An exposed β-strand flanked by greasy helices poses a double chemical problem: its backbone needs hydrogen-bond partners, while the nonpolar side chains around it need shelter from water. The site studied here, on an alcohol dehydrogenase iron-type/glycerol dehydrogenase GldA domain-containing protein from Rhodococcus sp. 1168, presented that problem to an 87-residue minibinder. All structures and binding outcomes below were computed predictions, and none was measured in an experiment.

Target sequence: MKLGPGAVEGLGDVLTDLALERPLLVTDSFMVGNGSADRLVAIIKAAGKSVAVFSKTVPDPTTDSLQAGIDAVKEHQADSVIGFGGGSPMDTAKALAAIPFS

Starting binder: DKVLKKVHDELQKLTPYSLELDMRRLPDGVSSIFSVNVGDPDDPDGDYQLWFQPLPPLVAKNDKELFDKMSKVVIFGGKLYDEVINN

Backbone model:
């Protein structure tokens, strides 16, 4: 486990090294409600990156739920997906990442 | 694939968290779709997971490049987990 002030400083460097500027955060209402999603957003913004949030995830992604996520990826022009929370956001994030975007 | 398993084992050494990787071999070499899931080692499928994947997936030409690119993703996931979950 890496602890201390240096961990925050490294986040921007990692994203920059990977040439990623526009992550989409895929999360659930639990992480939004407890403030953890806002904390993650703040960390990504502090690294100088443009982050958008999609929180309308469900346990088994439906066509409608997945389409809303696709729209969020396109509207943000996301270059990466960050899934955060339990199984529902993980399933949605993985489904979005499997879709070819042009 | 013995190469991808070796890469996974080496990447696991970079983090105390549970680590699941999605890597695939492509026809033209060691090239993979890269994703990282970090979680609580005692509850890896629980409510506190962090998953990360570039779009499009990262591609590597060989084992060394694969490890180098994935190590950055693994370290990134661990740092985010530290800051958000363990604060």
């Amino acid at each position: 486990m890496k602890l201390g002030p240096g961990a925050v400083e490294g986040l921007g460097d990692v994203l920059t090294d990977l040439a990623l500027e526009r992550p989409l955060l895929v999360t659930d209402s639990f992480m939004v409600g407890n403030g953890s999603a806002d904390r993650l957003v703040a960390i990504i913004k502090a690294a100088g990156k443009s982050v958008a949030v999609f929180s309308k995830t469900v346990p088994d992604p439906t066509t409608d739920s997945l389409q809303a996520g696709i729209d969020a990826v396109k509207e943000h022009q996301a270059d990466s997906v960050i899934g955060f929370g339990g199984g529902s956001p993980m399933d949605t994030a993985k489904a979005l990442a499997a879709i070819p975007f042009s | 694939d013995k190469v991808l398993k070796k890469v996974h084992d080496e990447l696991q050494k970079l983090t105390p968290y549970s680590l699941e990787l999605d890597m695939r071999r492509l026809p033209d070499g060691v090239s993979s779709i890269f994703s990282v899931n970090v979680g609580d080692p005692d509850d890896p499928d629980g409510d506190y997971q962090l998953w990360f994947q570039p779009l499009p997936p990262l591609v590597a030409k060989n084992d060394k490049e694969l490890f180098d690119k994935m190590s950055k993703v693994v370290i990134f996931g661990g740092k985010l987990y530290d800051e958000v979950i363990n604060n």

In the starting model, the binder's third strand and adjoining loops ran along the target's strand, with binder D47, Q49, W51, Q53 and L55 making backbone hydrogen bonds to target G86, G85, G83, V81 and D79, respectively. The binder's second helix covered target L11, V14, L40 and I43. Each variant was compared with the reference, the best design up to that point, which was initially the starting binder.

P16V, in a binder loop, lowered predicted affinity. Neither proline nor valine had a steady contact with the target, but the pose shifted and binder D47 lost its backbone hydrogen bond to target G86. Proline restricts the backbone, so it may have held the loop in a shape that helped seat the binder.

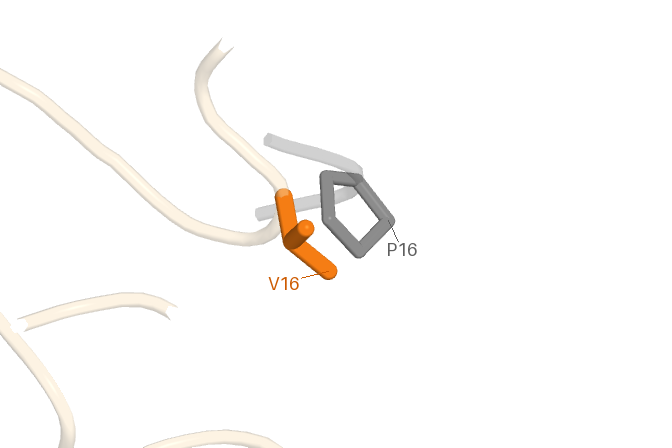
P16V is shown with the old binder laid onto the new pose, the old side chain gray and the new one orange; target residues, blue in close-ups, are too distant to appear here. Only one of the repeated predictions is pictured each time, with dashes for its possible hydrogen bonds; the description keeps to bonds found in a majority of the models.

The L55N variant, altered in the loop after the binder's third strand, was predicted to bind more weakly. Leucine had nestled against target D79, S80, V81 and A97. Asparagine kept the backbone hydrogen bond to D79 but exchanged that packing for contact with target F101, suggesting that a polar amide was a poor substitute beside the valine and alanine.

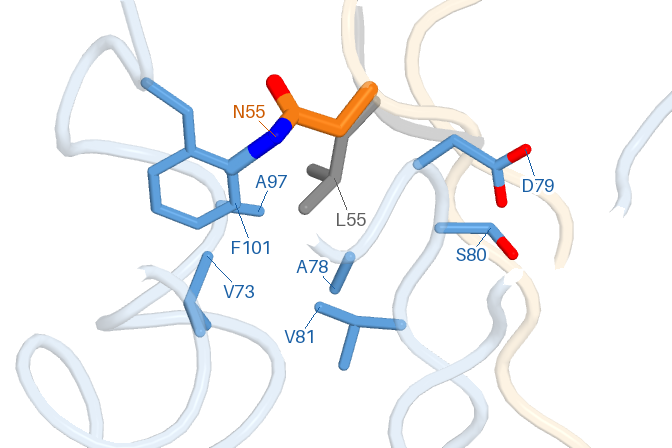
L55N is shown with target V73, A78, D79, S80, V81, A97 and F101.

P54H, at the end of the binder's third strand, was predicted to be damaging. Proline had rested on target L20, and histidine reached both L18 and L20. Farther away, however, binder L80 and V84 lost contact with target L40 and F84, respectively. The added local contact may not have repaid the loss of proline's rigidity and that helix packing.

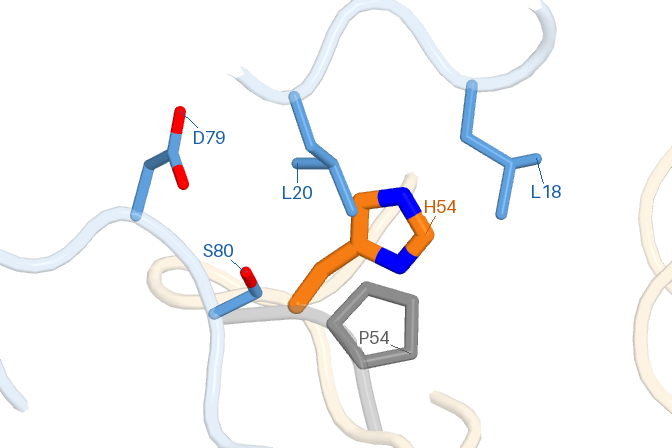
P54H is shown with target L18, L20, D79 and S80.

W51H, in the middle of the same strand, left predicted affinity about the same. Like tryptophan, histidine hydrogen-bonded through its backbone to target G83 and lay against G83, M90, A93 and K94. A smaller ring apparently sufficed, but it offered no gain and was not kept.

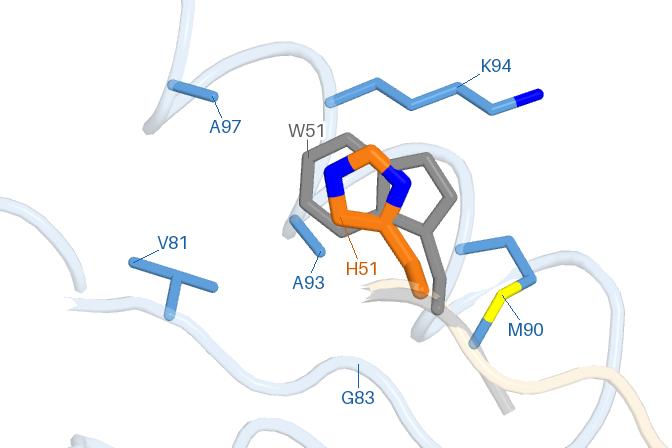
W51H is shown with target V81, G83, M90, A93, K94 and A97.

With L4V, in the binder's first helix, predicted affinity was higher, and this variant became the reference. Neither residue touched the target steadily, and the only contact change was that binder F52 left target L18. The contacts did not explain the gain, which may have arisen within the binder's own fold.

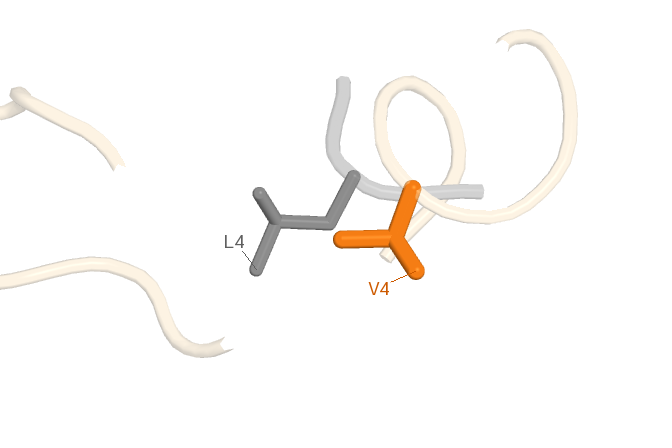
L4V is shown with no target residue near enough to draw.

The Y48H variant, edited in the loop before the binder's third strand, was predicted to bind far more tightly. Tyrosine had lain against target F30 and M31, whereas histidine retained only M31. Elsewhere, binder I33, L50 and P56 picked up target F101, I82 and D79, respectively, while some packing against target V14, L20 and A97 was lost. The smaller ring may have let the strand settle differently along its length. The reference now carried L4V+Y48H.

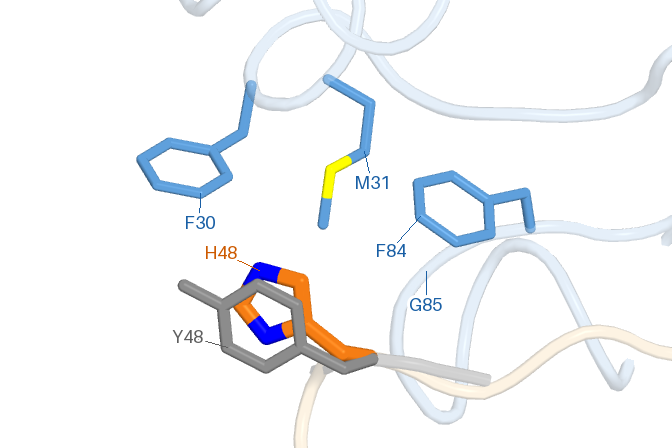
Y48H is shown with target F30, M31, F84 and G85.

G46H, in the same binder loop, was predicted to be tolerated, with no gain to justify keeping it. Glycine and histidine alike only grazed target G85 and G86, so the added side chain seemed to find neither an obstacle nor a partner.

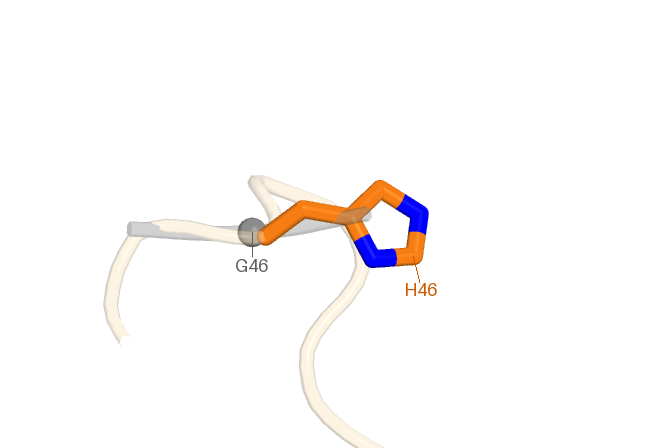
G46H is shown without target residues, none being close enough to draw.

Predicted affinity hardly moved with K69L, in the binder's second helix, and the reference stood. Leucine, like lysine, only brushed target L18, probably too lightly for its hydrophobicity to matter. New contacts elsewhere with target L3 and I44 came with loss of the hydrogen bond between binder D47 and target G86.

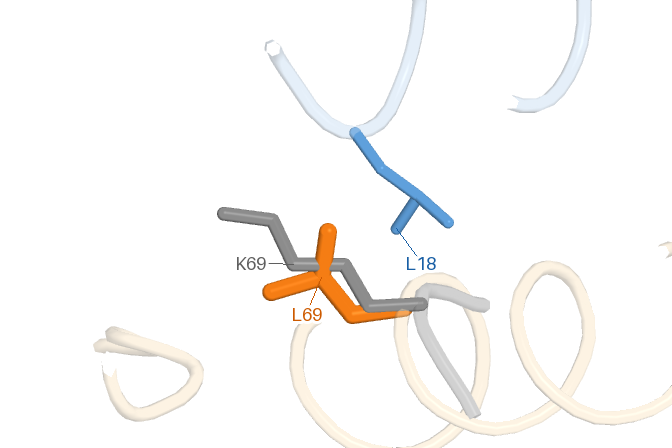
K69L is shown beside target L18.

The K79I variant, farther along that helix, was predicted to bind about as tightly as the reference and was set aside. Lysine had leaned on target L11, while isoleucine spread across L3, A7, V8 and L11. This broader nonpolar contact may have been offset, since binder I33 and P57 both left target F101 and the hydrogen bond to target G86 disappeared.

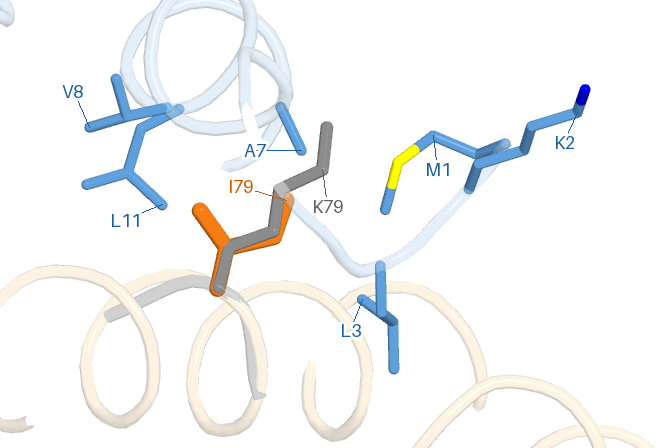
K79I is shown with target M1, K2, L3, A7, V8 and L11.

N87D, at the binder's C-terminus, made predicted affinity much lower. An acid might be expected to suit nearby target R39, but aspartate, like asparagine, made only glancing contact with it. Packing changed elsewhere, including loss of the contact between binder I33 and target F101, yet nothing local accounted for so large a drop.

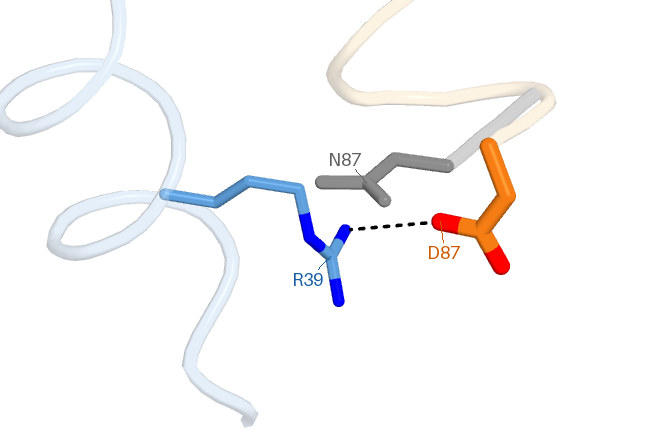
N87D is shown beside target R39.

N37V, in the binder's second strand, was predicted to be severely damaging. Asparagine had skimmed target M90, and valine had no steady target contact. Binder I33 and P57 also lost target F101, and binder P56 lost target D79. The amide may have supported the binder's local structure in a way that valine could not.

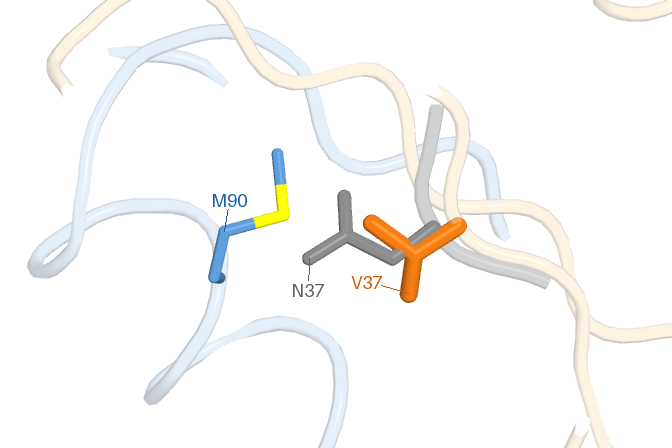
N37V is shown beside target M90.

V4L, which restored the binder's original leucine while retaining H48, gave a much lower predicted affinity. The position still had no steady target contact, but binder I33 and L50 parted from target F101 and I82, contacts that had appeared with Y48H. This suggested that the arrangement reached with H48 depended partly on valine in the first helix.

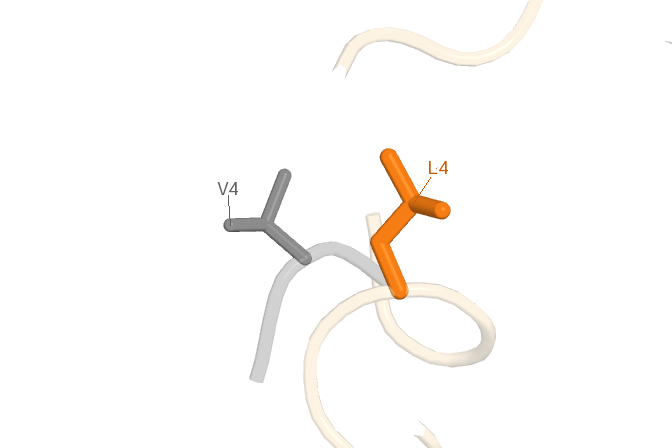
V4L is shown with no target residue in drawing range.

The L80V variant, in the binder's second helix, was predicted to bind far more weakly. Leucine had spanned target L11, L40, I43 and I82, bridging the target's helices and strand. Valine reached only L11, so the shorter side chain probably left this hydrophobic hollow underfilled.

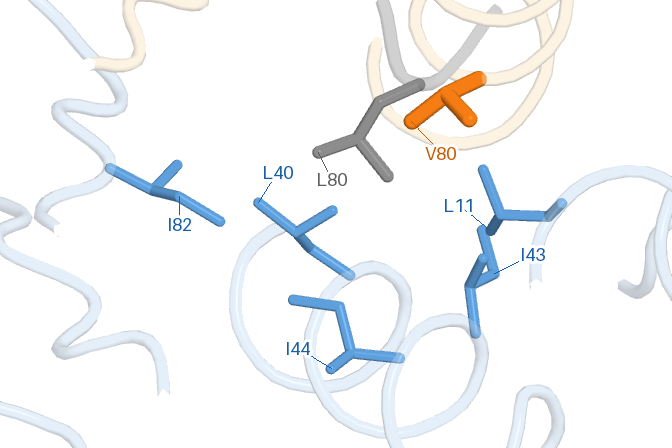
L80V is shown with target L11, L40, I43, I44 and I82.

Predicted affinity was lower with K79F, at the neighboring binder position. Phenylalanine added target L3 and A7 to lysine's contact with L11, but binder I33, H48 and P56 lost target F101, M31 and D79, respectively. Since isoleucine had been tolerated here, the ring's bulk or shape was a likelier cause than removal of the charge.

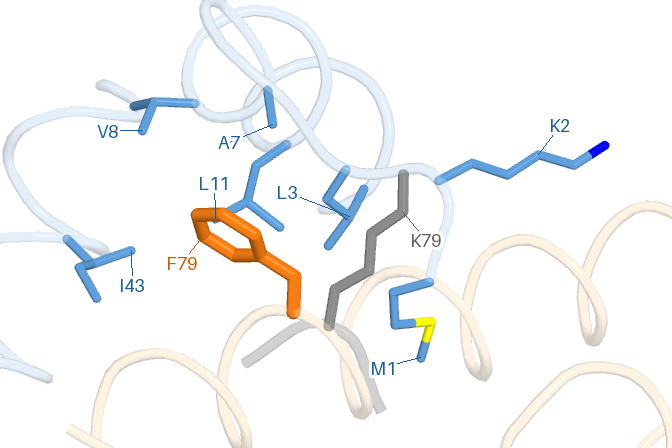
K79F is shown with target M1, K2, L3, A7, V8, L11 and I43.

W51Y, in the binder's third strand, was predicted to be tolerated but did not displace the reference. Tyrosine preserved the backbone hydrogen bond to target G83 and the contacts with M90, A93 and K94. It gave up target V81 and A97, although binder Q53 took over the latter. As with histidine, the full indole ring appeared dispensable.

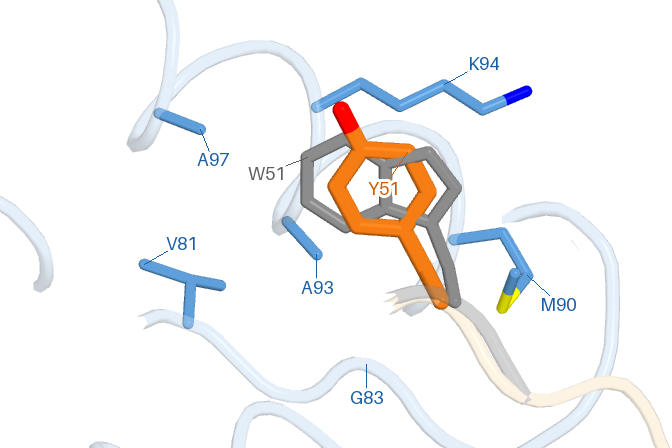
W51Y is shown with target V81, G83, M90, A93, K94 and A97.

N87E left predicted affinity essentially unchanged, and the binder's terminal asparagine stayed. Glutamate, too, remained at the fringe of target R39. Because it carries the same charge as aspartate, charge alone could not explain the N87D result; the longer side chain may have placed the carboxylate more comfortably.

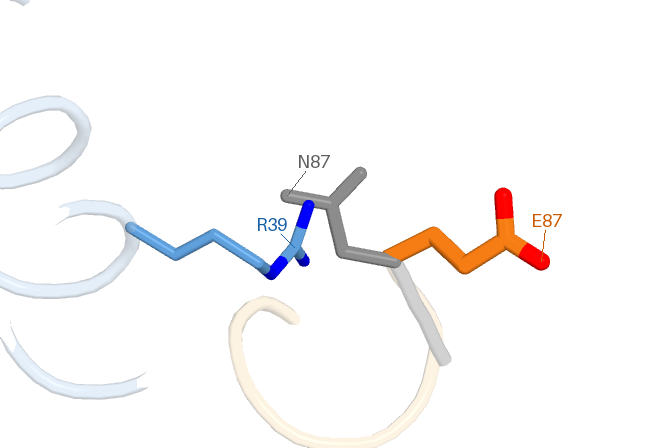
N87E is shown beside target R39.

E83I, in the binder's second helix, was predicted to be neutral and was not adopted. Both glutamate and isoleucine lay against target I43, and new contacts elsewhere with target L3 and A7 brought no evident benefit. Glutamate's methylene groups may already have supplied the nonpolar surface needed here.

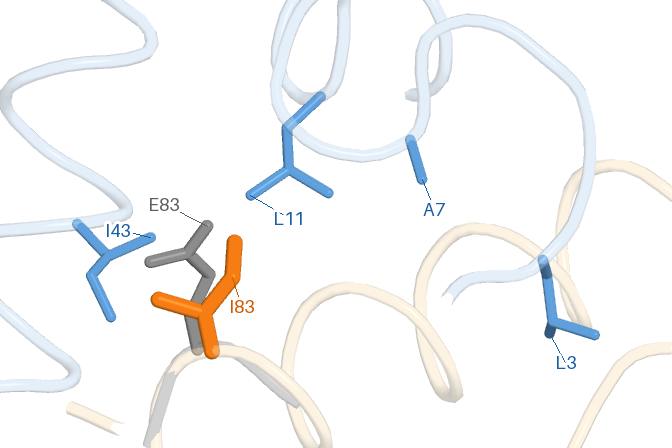
E83I is shown with target L3, A7, L11 and I43.

The best design overall was L4V+Y48H, which had a confidently modelled interface and was predicted to bind far more tightly than the starting binder.

Final binder: DKVVKKVHDELQKLTPYSLELDMRRLPDGVSSIFSVNVGDPDDPDGDHQLWFQPLPPLVAKNDKELFDKMSKVVIFGGKLYDEVINN

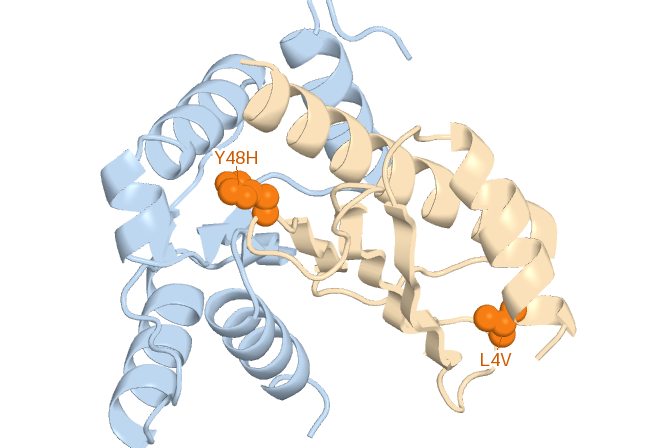
The whole final complex is shown with the target pale blue, the binder pale orange and the side chains changed by L4V+Y48H as orange spheres.

Taken together, the predictions favored a binder that paired with the target's strand through the backbones of D47, Q49, W51, Q53 and L55, and covered the adjacent hydrophobic surface with L50, F52, F76, L80 and V84. They preferred leucine's nonpolar character at binder position 55 and its reach at 80, along with histidine over tyrosine at 48, beside target M31. Binder position 51 accepted all the rings tried. Away from the main contacts, the predictions favored binder V4, P16 and N37, so residues with little or no target contact were not automatically free to change.

The changes to avoid in the binder, on this computed evidence, were replacing P54 with histidine, making 55 polar, shortening 80, and placing phenylalanine at 79 or aspartate at 87. Exchanging charged residues for aliphatic ones at 69, 79 or 83 was tolerated, but the extra hydrophobicity brought no higher predicted affinity.